Designing a minibinder for a MarR family regulator

A cysteine, flanked by a glutamine and an aspartate, sits in a loop on the otherwise mostly helical surface considered here. The target is a MarR family DNA-binding transcriptional regulator from Rhodanobacter glycinis, or possibly one domain of it, and the binder has 63 residues.

Target sequence: MNNTRLNEELIDCLFAIRIQIHTELKELARDAGLTDTQTDVLWRLSREAEMTARRLAELLQCDASTATSMIDRLEKRGLVRRIPHPSDRRAKLIQLTPAGCELRDRVIRHTSAHSPFVRLDRPRRLQLHALLRDVVDGTTTEGETSPGSNNHAKGPR

Starting binder: SIDEVYREIIRRIERLHRKGYISEEDLRRVKRQIRREYERLRDLGDEEGARLLRSHAFQFLPP

Predicted complex (target, then binder):
């Protein structure tokens, strides 16, 4: 297998893992009476510190009325709330309520316990974690200037 | 169009199944989830429906 094919297979593995995790996550959320789209909204709210209806519409690539309707349904269920934006009186922030956070946390705990990663014993999961950290951390963000100049020049040695 | 987006998403998922990366049960589950969303979104207009379907599918298959 050449390196191009190997990289494609690794990417396919990641997609398959993502499918398994998110499929399980959505089935658990549906047992709580949420649609797939409402579940997507809850997870986006957990990942963004300042979510407005406009930002949600942008993320979902839908119009503002569609995003507002999704938020209204979650608010009726007691899973999200609208609060005044601290610096823009014309906007409202959308936040998870304590019940919304508890649902999110319950689904995450269950999904983690039943994730495809539990198929590996602990030593192999630790090895996989180290390899994934190498991949994630291997990209240098030298666009931000580092204070030190610890990079080796292309010198002889 | 939303129809083209839907067919592309299904094709990608079916490819993972053919390569042995997802089970037949997971294939059926995810196809059912995407089909439901596709049918709901068709009524929103073709461009908005296609954009929202891609956003939904992004949870499974990044662009």

Every structure and every effect on binding described here is computed rather than measured. Substitutions are always in the binder, and each variant is made from and compared with the reference, the best design so far. The first reference is the starting binder, which has no reliably predicted position on the target.

1. Y21H/L52D/Q59N/P62E changes two loop residues and two in helix 3, none with known contacts. Is it a gain, a loss or a wash? A predicted loss. The variant finds no dependable placement either, so there are no contacts to explain the result.

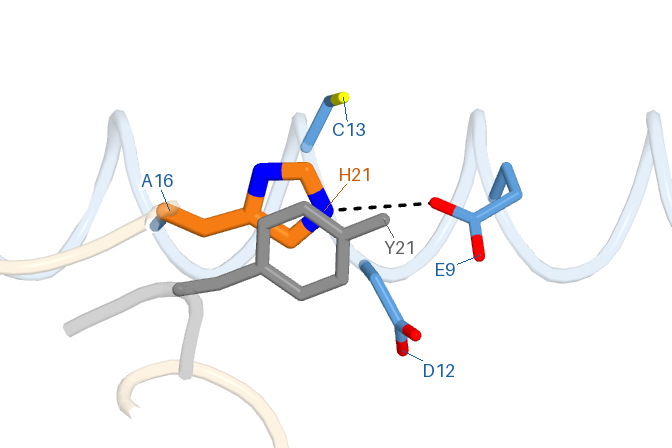
Y21H is shown with target E9, D12, C13 and A16; in the close-ups, old side chains are gray, new ones orange and target residues blue. Only one of the repeated predictions is pictured each time, with dashes for its possible hydrogen bonds; the text goes by what most predictions agree on, which may be fewer bonds.

2. I22F/E37S/F60Q alters two loop residues and one in helix 2, again with no known partners. Should we worry about binding? Yes, it is predicted to worsen. The binder's position remains uncertain, and no single substitution can be blamed.

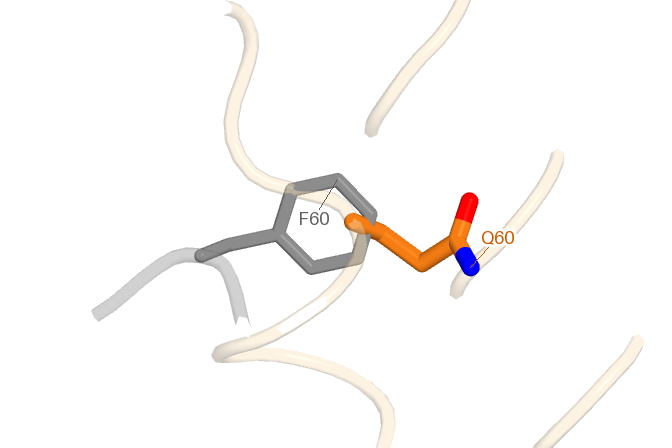
F60Q is shown with the old binder laid onto the new pose and no target residue close enough to draw.

3. D26Q replaces a helix 2 aspartate whose contacts are unknown. Does it raise affinity? Yes, predicted affinity improves, and this becomes the reference. The binder now has a credible pose, with Q26 hydrogen bonding to target Q20. A longer, neutral side chain probably suits this part of the target's helix better than a short acid.

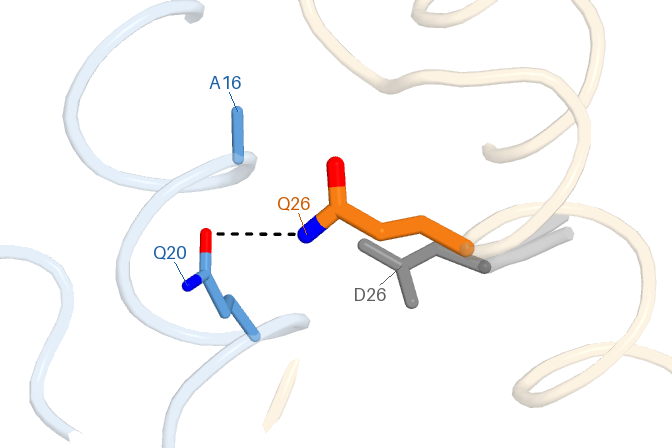
D26Q is shown with target A16 and Q20.

4. I22W changes a loop isoleucine that rests against target A16. Is it likely to harm binding? Yes, the predicted harm is large. The model no longer places the binder with confidence. An alanine lets a neighbor approach closely, and tryptophan may be too bulky for the space.

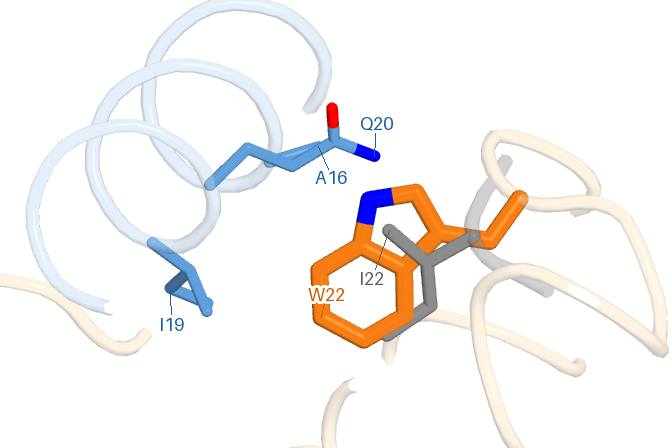
I22W is shown with target A16, I19 and Q20.

5. R40E/E48Q/L52M/Q59N spans helices 2 and 3. R40 touches target T35, E48 hydrogen bonds to T66 but lies near the like-charged D63, L52 packs against C62 and M70, and Q59 makes a backbone hydrogen bond to R18. Does the variant bind better? Yes, predicted binding rises sharply, and all four are carried forward. E40 hydrogen bonds to target T37 and the D36 and T37 backbone, though it sits near D36's negative charge. Q48 keeps T66, packs against C62 and D63, and bonds to the D63 backbone. M52 meets L60 and C62, while N59 only grazes R18. Relieving repulsion from target D63 plausibly helps, but the credit cannot be divided.

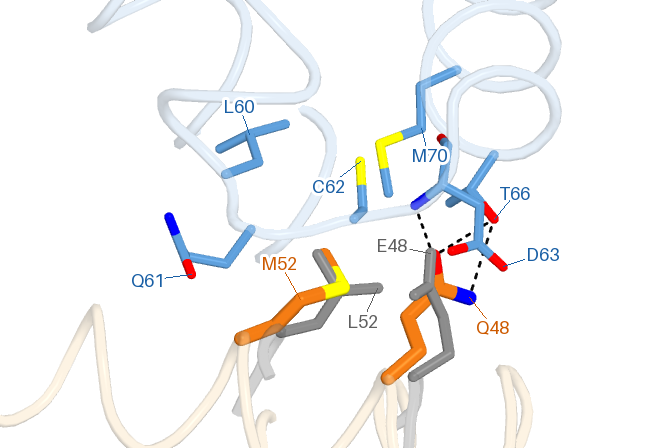
E48Q and L52M are shown with target L60, Q61, C62, D63, T66 and M70.

6. Q26L/N59D replaces the glutamine bonded to target Q20 and the asparagine grazing R18. Is the effect on affinity positive, negative or null? Positive, by prediction, so this is the new reference. L26 packs against target I19 and Q20, while D59 forms a salt bridge with R44 and a backbone hydrogen bond to R18. Either the nonpolar contact or the charge pair could be responsible.

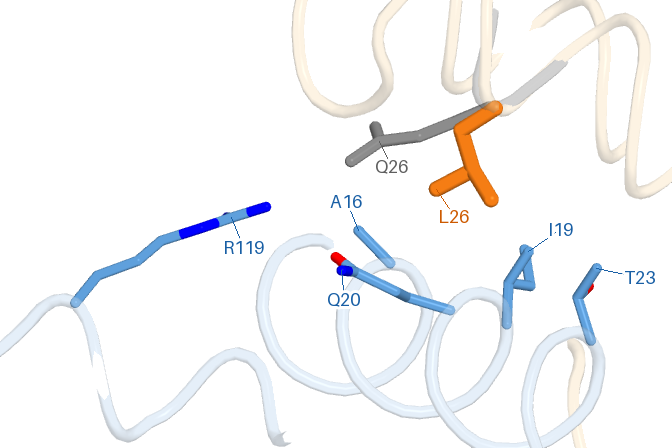
Q26L is shown with target A16, I19, Q20, T23 and R119.

7. L16R/L26H replaces a helix 1 leucine lying against target D12 and the leucine on I19 and Q20. Gain, loss or wash? A large predicted loss. R16 forms a salt bridge with D12, but binder K19 loses its own, and H26 retains only Q20. Binder Y21 and I22 also leave target C13 and A16. The new charge pair seems a poor trade for the lost packing.

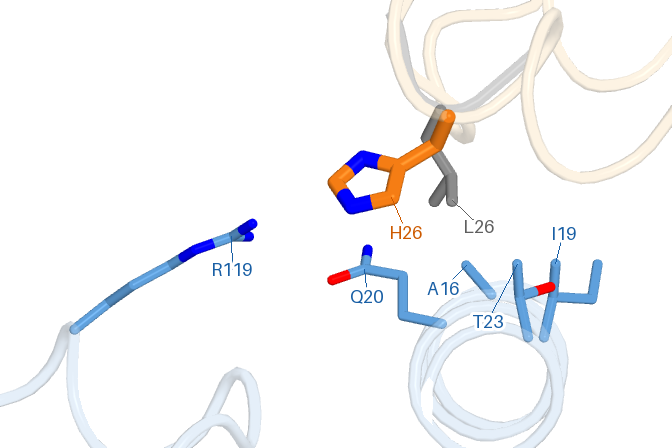
L26H is shown with target A16, I19, Q20, T23 and R119.

8. M52R changes the methionine nestled against target L60 and C62. Is there cause for concern? Yes, binding is expected to weaken. R52 keeps L60, bonds to its backbone and forms a salt bridge with target D40, but leaves C62. Binder Q48 and R51 lose contacts around the same loop. A flexible nonpolar side chain apparently fits here better than a charged one.

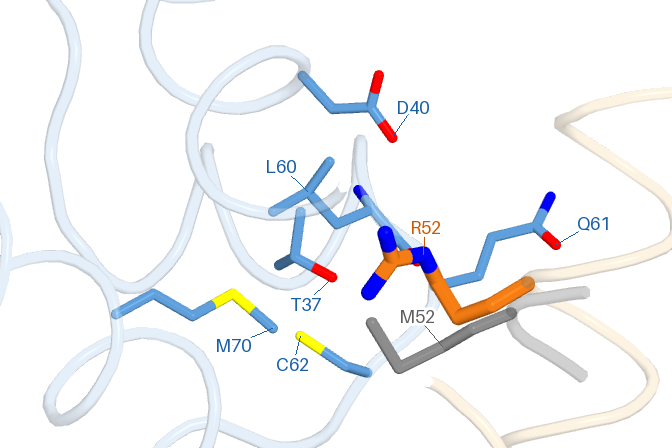
M52R is shown with target T37, D40, L60, Q61, C62 and M70.

9. Q33V/E37K/D59N changes three polar residues. Q33 touches target K26 and hydrogen bonds to D36. E37 bonds to H22 and pairs with K26 but lies near the acidic D36, and D59 pairs with R44 and bonds through its backbone to R18. Does affinity increase? Yes, in the model, and the variant becomes the reference. V33 still touches target K26, and N59 keeps the R18 bond without the salt bridge. K37 bridges to both D36 and D40, which may outweigh its closeness to the positive K26, though its effect is not isolated.

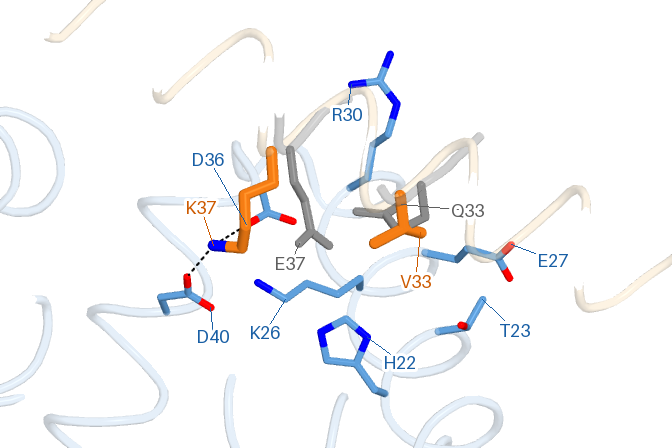
E37K and Q33V are shown with target H22, T23, K26, E27, R30, D36 and D40.

10. L16N replaces the leucine against target D12 with a small amide. Is harm likely? Yes, predicted binding falls steeply. N16 touches target F15 instead, and distant contacts change too, with binder M52 leaving L60. Although its partner is acidic, leucine probably supplies nonpolar bulk that seats helix 1, which would also fit the result with arginine.

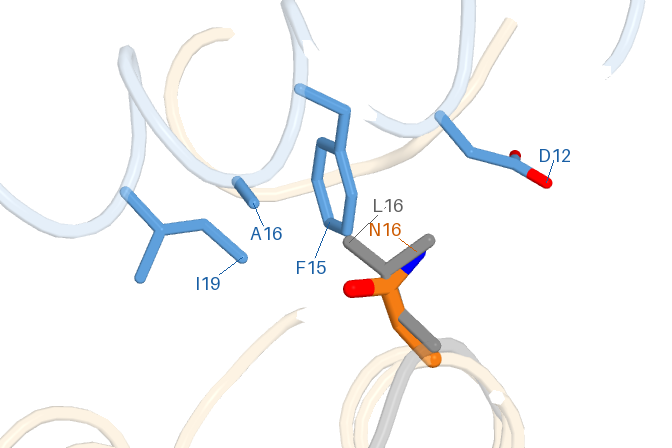
L16N is shown with target D12, F15, A16 and I19.

11. E40R/M52L/H56L/N59D alters E40, which grips target T35 to T37; M52, on L60 and C62; H56, hydrogen bonded to H22; and N59, bonded to R18. Does it bind better? No, it is predicted to bind far worse. R40 and L52 have no steady partners, and L56 shifts to target D40. D59 gains a salt bridge with R18 but also nears the like-charged D40. Binder Q48 loses contacts with C62 and D63, so a general loosening from the target's loop is a plausible cause.

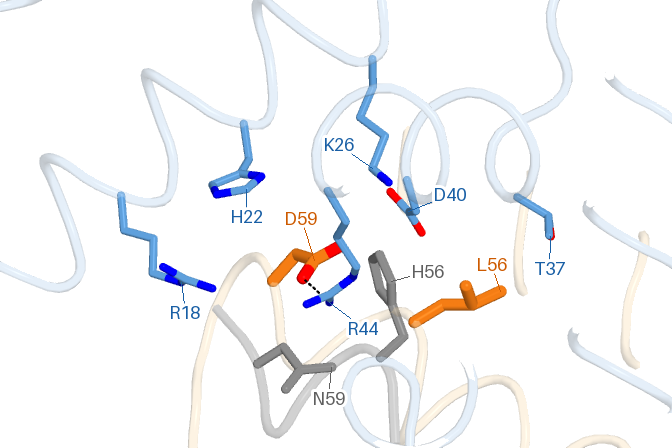
N59D and H56L are shown with target R18, H22, K26, T37, D40 and R44, with the old binder laid onto the new pose.

12. V30R/Q48V/P62I replaces a helix 2 valine on target I19, the glutamine bonded to D63 and T66, and a loop proline on F15. Is the effect positive, negative or null? The prediction is negative. R30 keeps I19 and hydrogen bonds to target H22 and T23, but binder H56 loses H22. V48 merely brushes C62, and I62 brushes F15. Valine cannot make glutamine's side-chain hydrogen bonds, which may account for part of the loss.

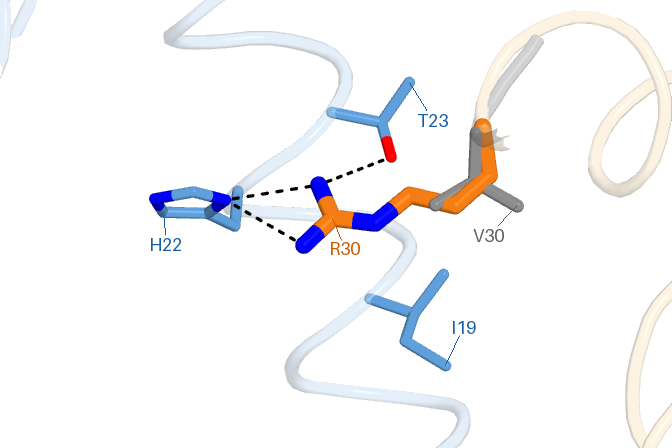
V30R is shown with target I19, H22 and T23.

13. R29Y/V30T changes a helix 2 arginine that touches target T23 and forms salt bridges with E24 and E27, along with the valine on I19. Gain, loss or wash? A large computed loss. Y29 retains only T23, while T30 keeps I19 and hydrogen bonds to T23. Binder R36 picks up E27, but binder K37 loses its bridge to D36. Removing a positive charge from between two target glutamates is a likely cost.

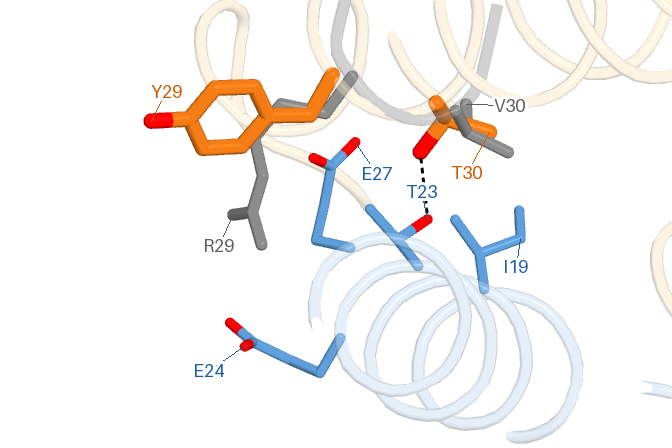
R29Y and V30T are shown with target I19, T23, E24 and E27.

14. K37Y/R51Y/F60Y puts tyrosine in three places. K37 pairs with target D36 and D40, R51 in helix 3 pairs with D63 and bonds to the Q61 backbone, and F60 in a loop packs against R18, I19 and H22. Should we fear for binding? Yes, it is predicted to decline. Y37 hydrogen bonds to D36 and D40, Y51 hardly reaches Q61, and Y60 keeps only H22, adding a hydrogen bond. These neutral bonds seem not to repay the lost salt bridges and packing.

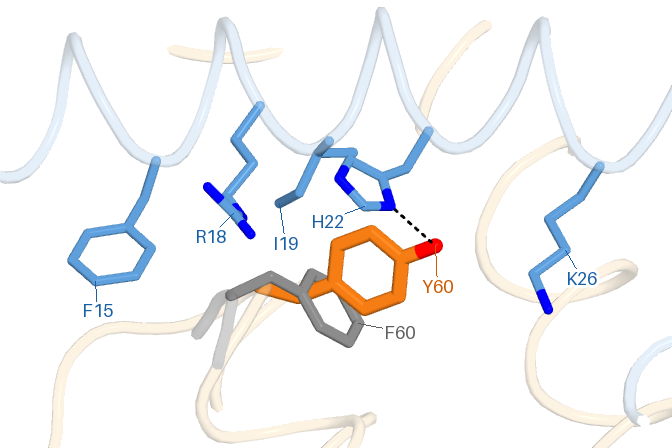
F60Y is shown with target F15, R18, I19, H22 and K26.

15. S55G removes a helix 3 side chain that touches target Q61. Does affinity rise? No, predicted affinity is about the same, and the reference stays. G55 makes only a glancing contact with Q61, suggesting that the serine contributes little.

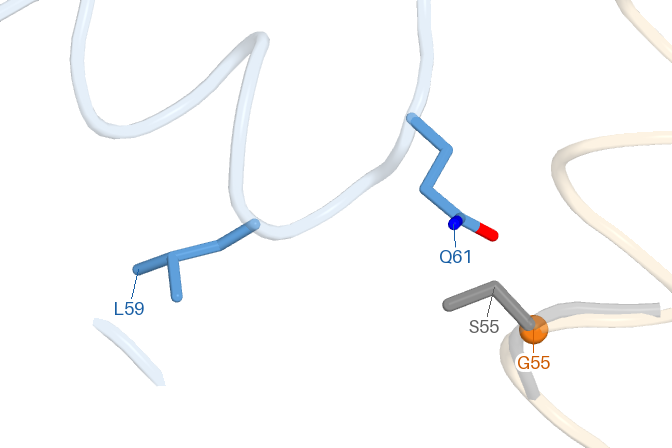
S55G is shown with target L59 and Q61.

16. L26F/Q48E changes the leucine on target I19, Q20 and T23 and the glutamine on C62, D63 and T66. Is it likely to be harmful? Yes, very much so in the model. The binder shifts, with its V5 and Y6 now meeting target H22. F26 keeps the leucine's partners, but E48 has no steady contact. Repulsion from target D63 is a reasonable suspect, although the larger ring may also displace the binder.

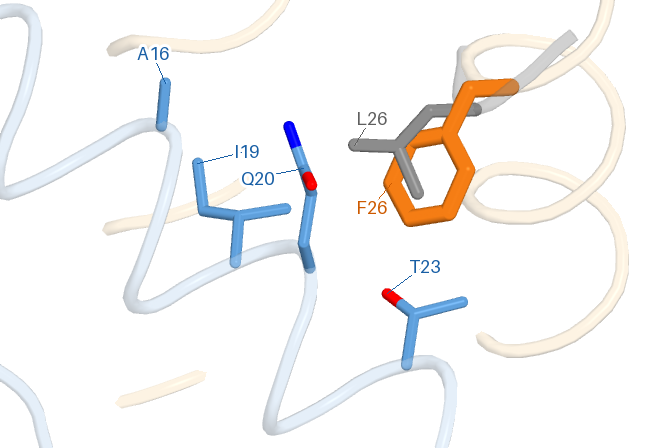
L26F is shown with target A16, I19, Q20 and T23.

17. E40R reverses the charge of the residue that touches target T35 and hydrogen bonds to D36 and T37. Does the binder hold on better? No, predicted binding stays about level, and the reference is kept. R40 touches only T35, while binder L44 and M52 lose T66 and L60. The glutamate's hydrogen bonds thus appear dispensable, and the large changes in variants 5 and 11 probably owe more to the other substitutions.

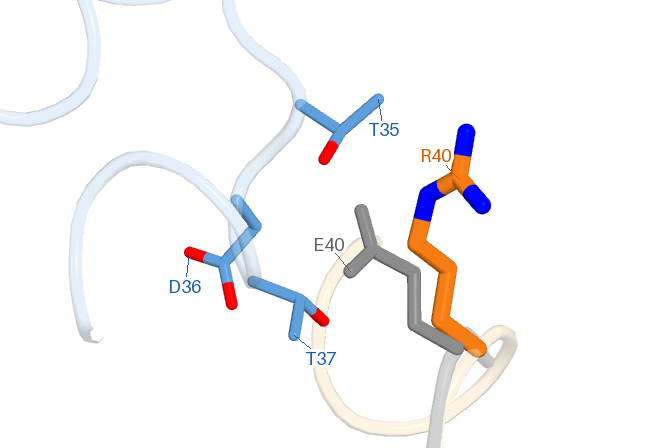
E40R is shown with target T35, D36 and T37.

18. E40A/L44A/F60Y changes E40 on target T35 to T37, L44 of helix 2 on T66, and F60 on R18, I19 and H22. Is the effect positive, negative or null? Negative, as computed. Neither alanine holds a steady contact, Y60 keeps only I19, and binder R51 loses its bridge to D63. Both variants with Y60 narrow the ring's contacts, hinting that the hydroxyl fits poorly, though neither tests it alone.

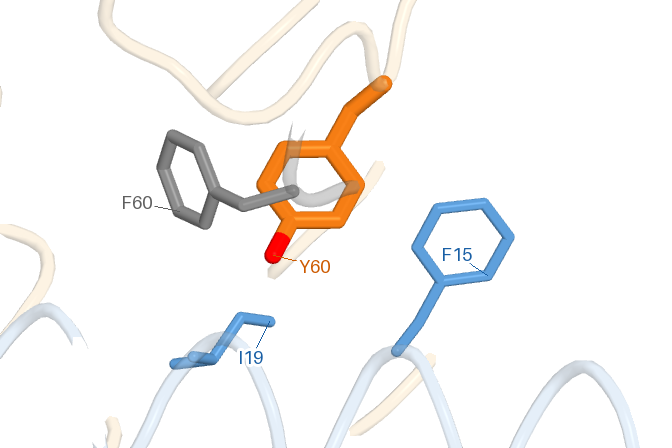
F60Y is shown with target F15 and I19, with the old binder laid onto the new pose.

19. V30I/E40R/Q48D/H56L alters V30 on target I19, E40 on T35 to T37, Q48 on C62, D63 and T66, and H56 on H22. Gain, loss or wash? A large predicted loss. I30 keeps I19, and R40 keeps T35 but nears the positive target R30. L56 touches H22 without a hydrogen bond, and D48 is left with only a like charge beside D63. Since E40R alone changes little, the acid at 48 and the missing histidine bond are likelier causes.

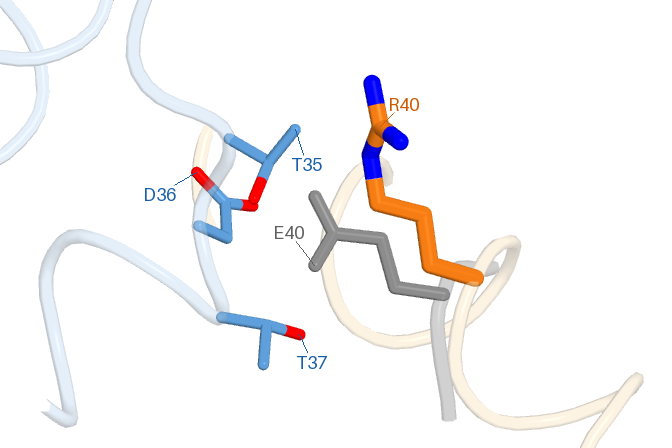
E40R is shown with target T35, D36 and T37.

The best design overall is variant 9, which differs from the start by D26L/Q33V/E37K/R40E/E48Q/L52M/Q59N. It has a confidently modelled interface and is predicted to bind far better than the starting binder.

Final binder: SIDEVYREIIRRIERLHRKGYISEELLRRVKRVIRRKYEELRDLGDEQGARMLRSHAFNFLPP

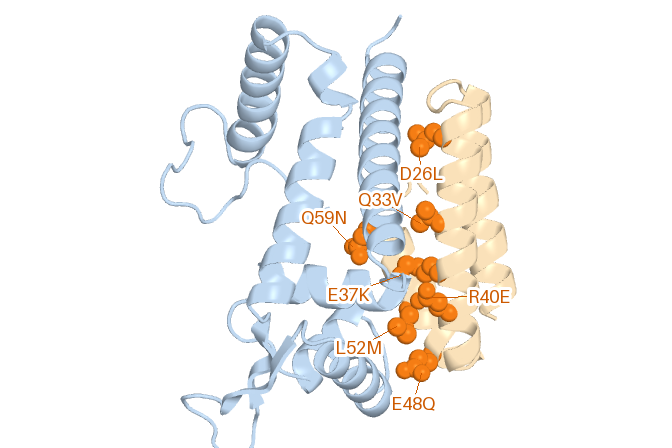
The whole final complex is shown with the target pale blue, the binder pale orange and the side chains that differ from the start as orange spheres.

Along the target helix running from D12 to T23, the predictions favor nonpolar side chains of moderate size: binder L16 against D12, I22 against A16, and L26, V30 and F60 around I19. At the target's cysteine loop they favor a neutral hydrogen-bonding Q48 beside D63 and T66, and a flexible M52 against L60 and C62. Binder H56 adds a hydrogen bond to target H22.

The favored design meets the target's acids with positive charges: binder K19 at D12, R29 at E24 and E27, K37 at D36 and D40, and R51 at D63. Support for these, as for positions 30, 48, 56 and 60, comes from combined substitutions or from the model alone. Position 40 tolerates glutamate or arginine, and position 55 serine or glycine.

The predictions argue against a polar residue at binder position 16, tryptophan at 22, arginine at 52 and, less directly, an acid at 26 or 48. They also warn against gaining a salt bridge or hydrogen bond at the expense of close packing.